User: The target is a phage protein, with this sequence: MLAEQAKRLARINRAALLKSKKKTYKYVKKRIVSSVEIGGSFVQFNRDEISYEAIKAIYKEGYTLQLSNEYGTTILTVIWE
The starting antibody Fv, numbered sequentially along each chain, is: VH: EVQLQQSGPELVKPGASVKMSCKASGYNSGNQEMHWVKQKPGQGLEWIGYIILDFGIGKYNEKFKGKATLTSDKSSSTAYMELSSLTSEDSAVYYCARDNNLEYWGQGTLVTVSA VL: DIVMTQSPATLSVTPGDRVSLSCRASQSIKNKVHWYRQKSHESPRLLIKYGDILASGIPSRFSGSGSGSDFTLSINSVEPEDVGVYYCQNKNWNLLTFGSGTKLEIK

A model of the two together, with the target as the first chain:
Amino acid sequence: MLAEQAKRLARINRAALLKSKKKTYKYVKKRIVSSVEIGGSFVQFNRDEISYEAIKAIYKEGYTLQLSNEYGTTILTVIWE
Amino acid sequence: EVQLQQSGPELVKPGASVKMSCKASGYNSGNQEMHWVKQKPGQGLEWIGYIILDFGIGKYNEKFKGKATLTSDKSSSTAYMELSSLTSEDSAVYYCARDNNLEYWGQGTLVTVSA
Amino acid sequence: DIVMTQSPATLSVTPGDRVSLSCRASQSIKNKVHWYRQKSHESPRLLIKYGDILASGIPSRFSGSGSGSDFTLSINSVEPEDVGVYYCQNKNWNLLTFGSGTKLEIK
Repeated sequence: MLAEQAKRLARINRAALLKSKKKTYKYVKKRIVSSVEIGGSFVQFNRDEISYEAIKAIYKEGYTLQLSNEYGTTILTVIWE
Repeated sequence: EVQLQQSGPELVKPGASVKMSCKASGYNSGNQEMHWVKQKPGQGLEWIGYIILDFGIGKYNEKFKGKATLTSDKSSSTAYMELSSLTSEDSAVYYCARDNNLEYWGQGTLVTVSA
Repeated sequence: DIVMTQSPATLSVTPGDRVSLSCRASQSIKNKVHWYRQKSHESPRLLIKYGDILASGIPSRFSGSGSGSDFTLSINSVEPEDVGVYYCQNKNWNLLTFGSGTKLEIK
């Protein structure tokens, strides 16, 4: 294996590992549904636990997204009211 | 500590567009809301909307939909606002402010629309 | 839409005076009010958040009180550098609204 190939594969694998640690669109939608079932109008997440792709997908579905910083943690709020 | 540096003053003709910038430094999170606020000379503060720098997504005050377009560049930690179809009513100082409580403010960008 | 009504429009005082600035929301906003001061030719500066929490670096002569729809910013002993326009602000999920402002002047 050439050094340049090893460098590229390592970069791809590091990105995949980071992506696999984060919650996906399905998780966010499940939380939304659970909140709707009890009459809720928003859900909150630790921003760092949610994938970029999930955030973009939720936005495209018409949800309002807000960020706040609480005690050094970035909170993502997903809102449908 | 966060510092917000805005682009310089603009003198523009009616009907034109203008694009201004707000660069954040000293705080490296692109996850925070960047708000935009209008202040006409001698008048109060009016919220335009916000953008989340890392995602290029946000929310507008309905009054400014069609007038203002908010964008961002994550790599430079910079938010942009473009104002279109300018009239004398758009002459104002425009501030950027960060975070969700508007704790940090830029110095303002003066836009003068002159026939 | 929530309207934030400030009074008085202008307040002229002597250094050392205790002053109170009023902000009324058109409906209950619990404690979701923030206060800013804007000195002439400067950007606004956050003073009080969530009705009564002093922002970082703000002198203790500033305080906030109230809840629901009626809020007050108090300055225990006005100093010359307190001259400026004071705004209250509310943010909900859909809209961020500033009050019309109270101008504080020194006689």

Advisor: All structures and binding outcomes here come from computed models of the complex, not from measurements.

User: Would H:Q32L/H:F55S/L:K91M be worth keeping? H:Phe55, in CDR-H2, rests against target Arg47, Tyr52 and Ile55, and its backbone hydrogen-bonds to Lys56. H:Gln32 grazes target Leu67, Asn69 and Thr74, and L:Lys91 grazes Gln66.

Advisor: No, predicted binding declines, and the variant has no reliable placement on the target. Trading a large ring for serine is a plausible cause, but the replacements cannot be judged separately.

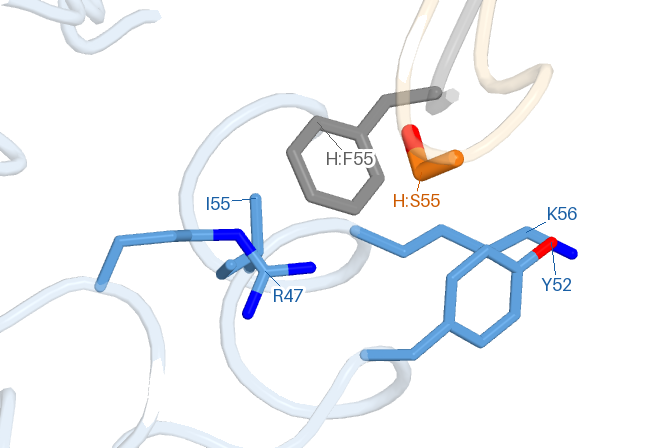
H:F55S near target Arg47, Tyr52, Ile55 and Lys56, with the old side chain gray, the new one orange and target residues blue. Here and below, any dashes link polar atoms that lie close in one sampled model; the description keeps to bonds found in a majority of the models.

User: Does H:G58I gain or lose affinity? This CDR-H2 glycine only brushes target Tyr59.

Advisor: It gains predicted affinity and becomes the current lead. The backbone of H:Ile58 hydrogen-bonds to target Tyr59, and H:Phe55 now also packs against Lys56. Isoleucine allows less backbone freedom than glycine, so it may hold the loop in a useful shape.

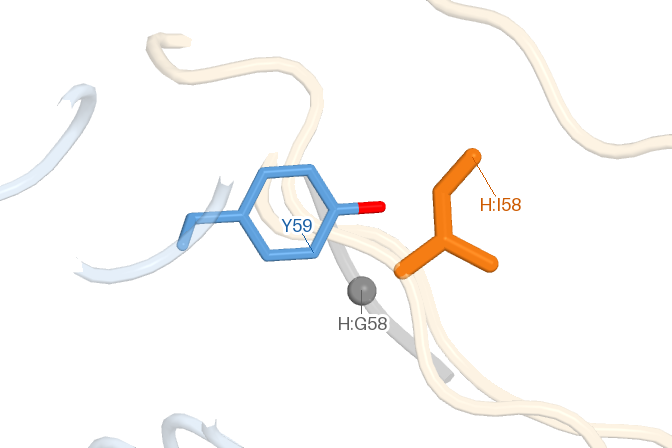
H:G58I beside target Tyr59.

User: What would you expect from H:E33M/H:F55Q/H:K59H? H:Glu33, in CDR-H1, lies against target Leu67 and hydrogen-bonds to its backbone. H:Phe55 covers the helical patch around target Tyr52, and H:Lys59 leans on Thr64.

Advisor: Probably much weaker binding, with no trustworthy model of the complex. Methionine cannot reproduce the carboxylate's hydrogen bond and glutamine lacks the aromatic face, so several losses may add up.

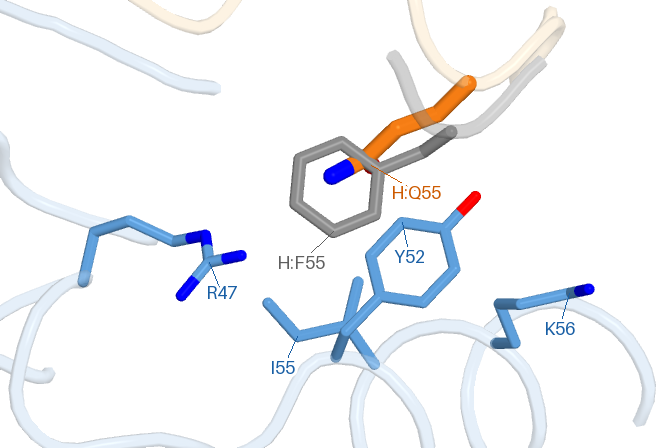
H:F55Q with target Arg47, Tyr52, Ile55 and Lys56.

User: I need a binder at least as good as the current lead. Does H:D54A/H:I57W/L:K91F clear that bar? The backbone of H:Asp54 bonds to target Tyr52, H:Ile57 nestles against Tyr59 and Leu65, and L:Lys91 skims Gln66.

Advisor: No, it is predicted to fall far short, and its position on the target is uncertain. Tryptophan may be too bulky for the space isoleucine fills, though either other replacement could contribute.

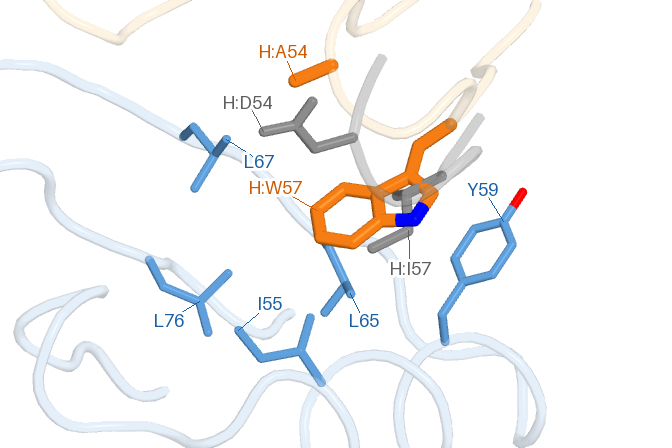
H:I57W/H:D54A near target Ile55, Tyr59, Leu65, Leu67 and Leu76.

User: Would H:D54S/H:I58T/H:N100T be worth adopting? H:Asp54 and H:Ile58 make backbone hydrogen bonds to target Tyr52 and Tyr59, respectively. H:Asn100, in CDR-H3, sits against target Ser68.

Advisor: No, modelled binding declines sharply, and no convincing arrangement emerges. Backbone bonds could in principle survive these replacements, so the contacts do not readily explain the size of the loss.

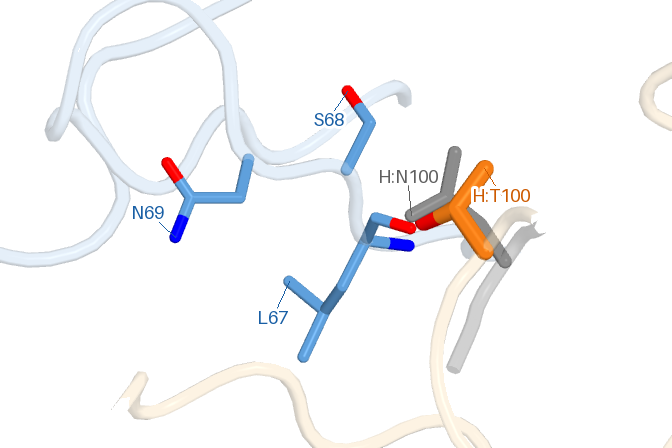
H:N100T, overlaid on the earlier design's pose, with target Leu67, Ser68 and Asn69.

User: Tell me whether H:N31E gains or loses affinity. H:Asn31, in CDR-H1, hydrogen-bonds to target Arg47.

Advisor: It gains affinity in the predictions and takes over as the current lead, retaining H:G58I. H:Glu31 forms a salt bridge with target Arg47. Pairing a negative charge with the positive arginine likely offers more than the neutral amide does.

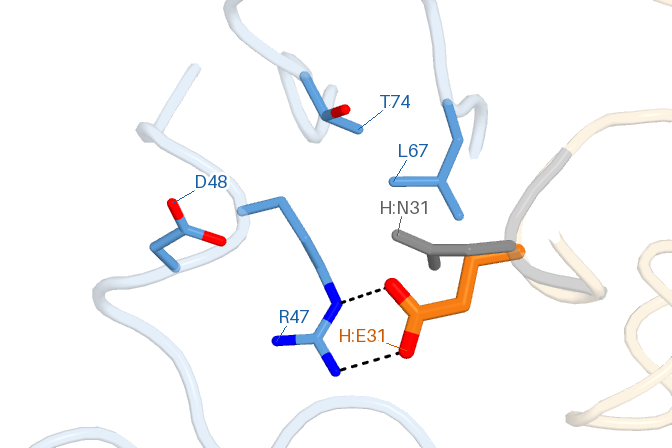
H:N31E among target Arg47, Asp48, Leu67 and Thr74.

User: What would H:E33D do to binding, if anything? H:Glu33 hydrogen-bonds to the backbone of target Leu67, in a strand.

Advisor: Probably weaken it. H:Asp33 makes only glancing contact with target Gln66 and Leu67. H:Tyr50 picks up packing on Gln66 and H:Phe55 on Leu67, while L:Trp93 loses Glu81. Aspartate keeps the charge but is one carbon shorter, apparently too short to reach the backbone.

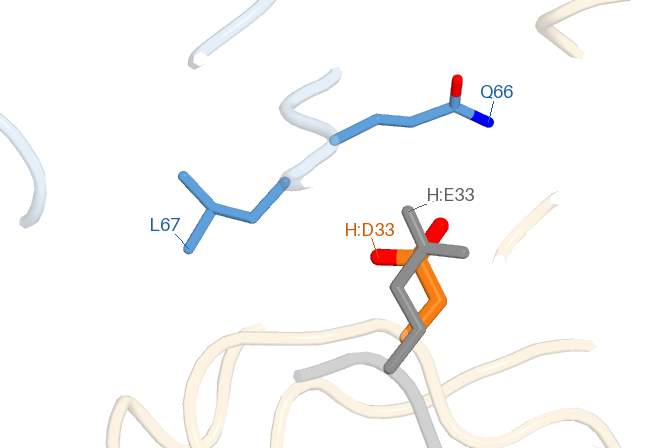
H:E33D facing target Gln66 and Leu67.

User: Is H:F55Y at least as good as the current lead? The H:Phe55 ring currently packs against target Tyr52 and Ile55.

Advisor: No, its predicted binding falls short. H:Tyr55 keeps that packing and even adds a hydrogen bond to target Arg47, so the contacts alone do not explain the decline. Perhaps shedding water from the hydroxyl costs more than the new bond returns.

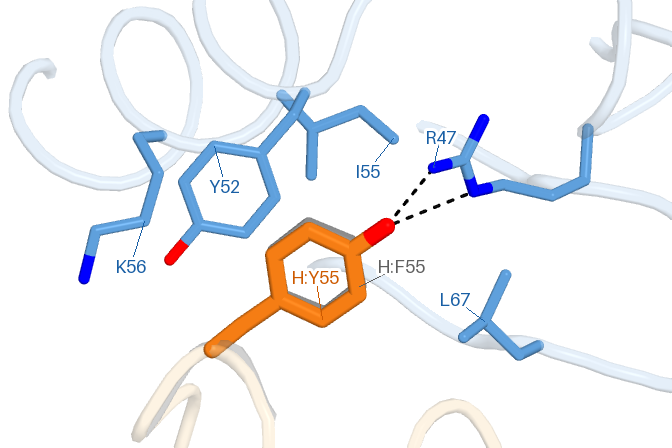
H:F55Y with target Arg47, Tyr52, Ile55, Lys56 and Leu67.

User: Is H:Y50M worth keeping? H:Tyr50, in CDR-H2, hydrogen-bonds to the backbone of target Leu65.

Advisor: No, computed binding declines. H:Met50 hardly reaches target Leu65, and H:Lys59 loses its contact with Thr64. Methionine has no hydroxyl to offer the strand backbone, and losing that anchor may loosen the neighboring contact.

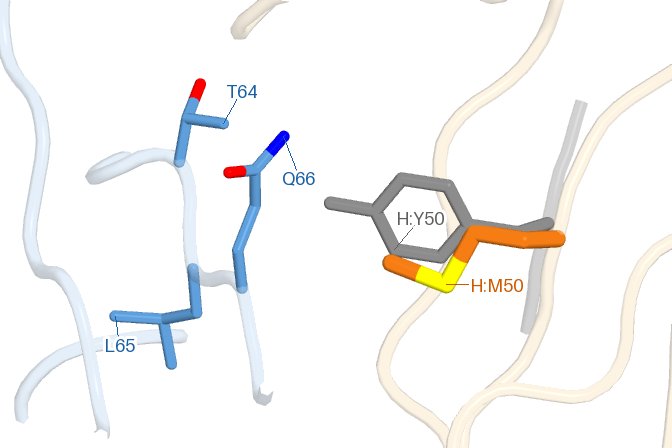
H:Y50M beside target Thr64, Leu65 and Gln66.

User: Does H:F55V gain or lose affinity? It replaces the ring lying on target Tyr52 and Ile55.

Advisor: It loses a great deal of predicted affinity, and no dependable binding mode appears. Valine is nonpolar but small, which suggests that this patch needs the reach and broad face of a ring as well.

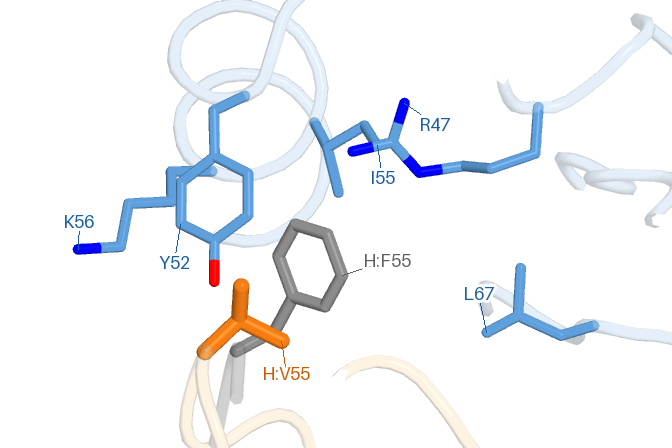
H:F55V near target Arg47, Tyr52, Ile55, Lys56 and Leu67.

User: What do you expect from H:F55N, at that same contact with target Tyr52 and Ile55?

Advisor: Probably a large drop in binding, again without a credible placement. A small polar amide seems a poor cover for these hydrophobic side chains. Tyrosine, which keeps the ring, costs less than either valine or asparagine.

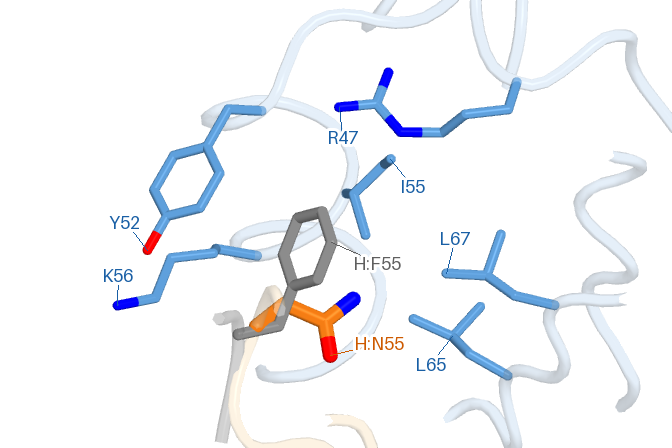
H:F55N, overlaid on the earlier design's pose, with target Arg47, Tyr52, Ile55, Lys56, Leu65 and Leu67.

User: Does H:I57M/H:K59Q/H:N100F at least match the current lead? H:Ile57 contacts target Tyr59 and Leu65, H:Lys59 meets Thr64, and H:Asn100 meets Ser68.

Advisor: No, predicted binding is far below it, and the models do not settle on a complex. Flexible methionine may fit less snugly, or phenylalanine may crowd the small target serine, but no single replacement can be blamed.

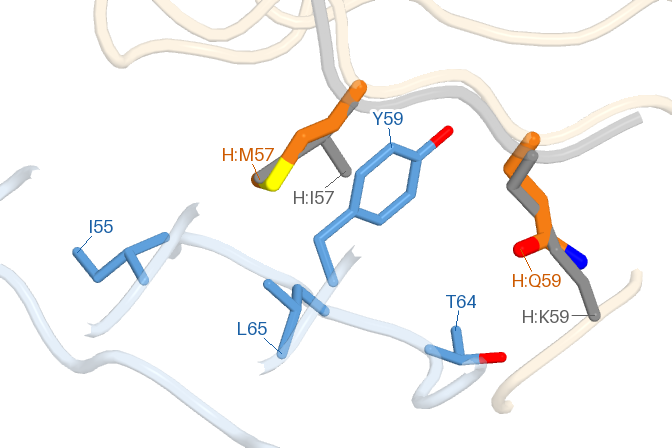
H:I57M/H:K59Q with target Ile55, Tyr59, Thr64 and Leu65.

User: Would H:I58D be worth adopting? H:Ile58 bonds to target Tyr59 through its backbone.

Advisor: No, modelled binding declines. H:Asp58 still hydrogen-bonds to target Tyr59, so no lost partner accounts for it. Isoleucine may support the loop's shape better than either aspartate or the original glycine.

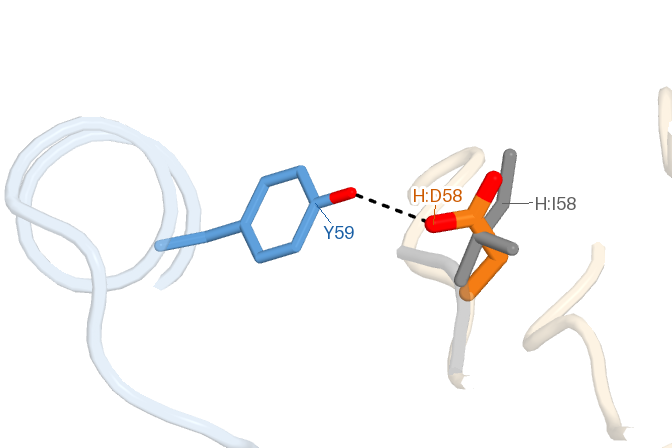
H:I58D next to target Tyr59.

User: Does H:D54E/L:W93F/L:L95R gain or lose affinity? H:Asp54 has its backbone bond to target Tyr52. In CDR-L3, L:Trp93 spreads over target Phe42, Gln66, Thr77, Ile79 and Glu81, while L:Leu95 has no lasting target contact.

Advisor: It gains predicted affinity, and all three replacements join the current lead. H:Glu54 keeps the backbone bond and also packs against target Tyr52. L:Phe93 retains target Phe42, Thr77 and Ile79, L:Asn94 gains a hydrogen bond to Glu81, and L:Arg95 has no regular target partner. The longer glutamate or the smaller ring may fit better, but the credit cannot be divided.

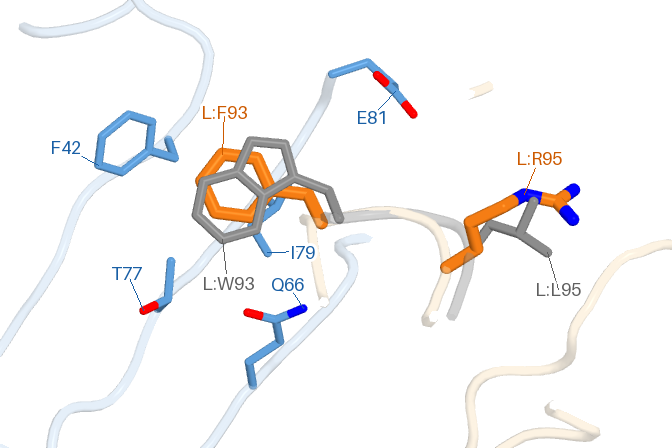
L:W93F/L:L95R with target Phe42, Gln66, Thr77, Ile79 and Glu81.

User: What would L:I29V/L:V33L/L:N94A do to binding? L:Ile29 and L:Val33, in CDR-L1, make no consistent target contact, and L:Asn94 hydrogen-bonds to target Glu81.

Advisor: Probably almost nothing, so the current lead stays. None of the new residues keeps steady contact with the target. The lost bond to Glu81, at the end of the target sequence, may be worth little, unless the other replacements compensate.

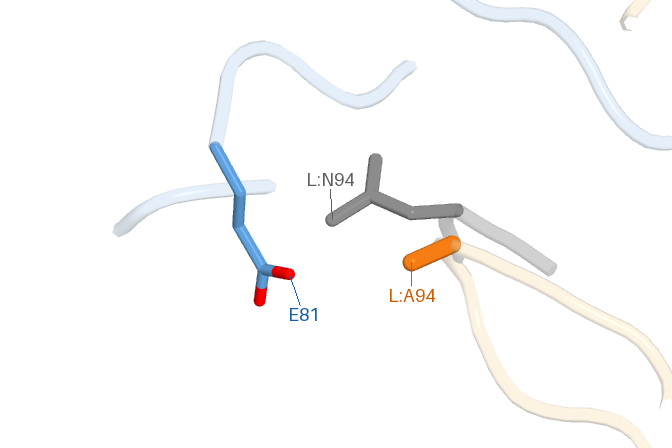
L:N94A near target Glu81.

User: Which design comes out best, and what does this target want from a binder?

Advisor: The best carries H:N31E/H:D54E/H:G58I/L:W93F/L:L95R. It is predicted to bind far better than the start, although its modelled interface is only moderately certain.
Its sequences are: VH: EVQLQQSGPELVKPGASVKMSCKASGYNSGEQEMHWVKQKPGQGLEWIGYIILEFGIIKYNEKFKGKATLTSDKSSSTAYMELSSLTSEDSAVYYCARDNNLEYWGQGTLVTVSA VL: DIVMTQSPATLSVTPGDRVSLSCRASQSIKNKVHWYRQKSHESPRLLIKYGDILASGIPSRFSGSGSGSDFTLSINSVEPEDVGVYYCQNKNFNRLTFGSGTKLEIK

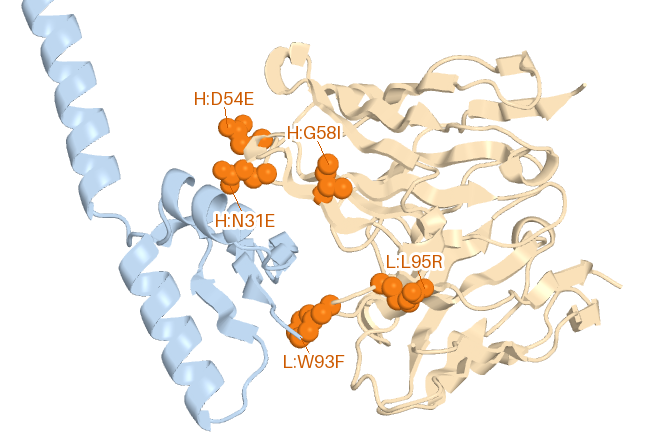
The whole final complex, with the target pale blue, the binder pale orange and side chains differing from the start as orange spheres.

On the target's helical surface, the predictions favor phenylalanine at H:55 against Tyr52, Ile55 and Lys56, and glutamate at H:31 opposite Arg47. They also favor isoleucine at H:58, with its backbone bonded to target Tyr59. Along the target strand, they favor side chains able to reach and bond to the backbone: H:Tyr50 for Leu65 and H:Glu33 for Leu67.

Other preferences are less firmly established. Nonpolar H:Ile52 covers target Leu67 and H:Ile57 covers Tyr59 and Leu65, while H:Lys59 meets Thr64 and H:Asn100 meets Ser68 and Asn69. H:Glu54 on target Tyr52 and L:Phe93 on Phe42, Thr77 and Ile79 are supported only as a package with L:Arg95. L:Asn94 appears dispensable.

The predictions argue against small or polar side chains at H:55, and even against tyrosine there. They also discourage shortening H:Glu33, replacing H:Tyr50 with methionine and putting aspartate at H:58. An extra hydrogen bond does not by itself guarantee better predicted binding.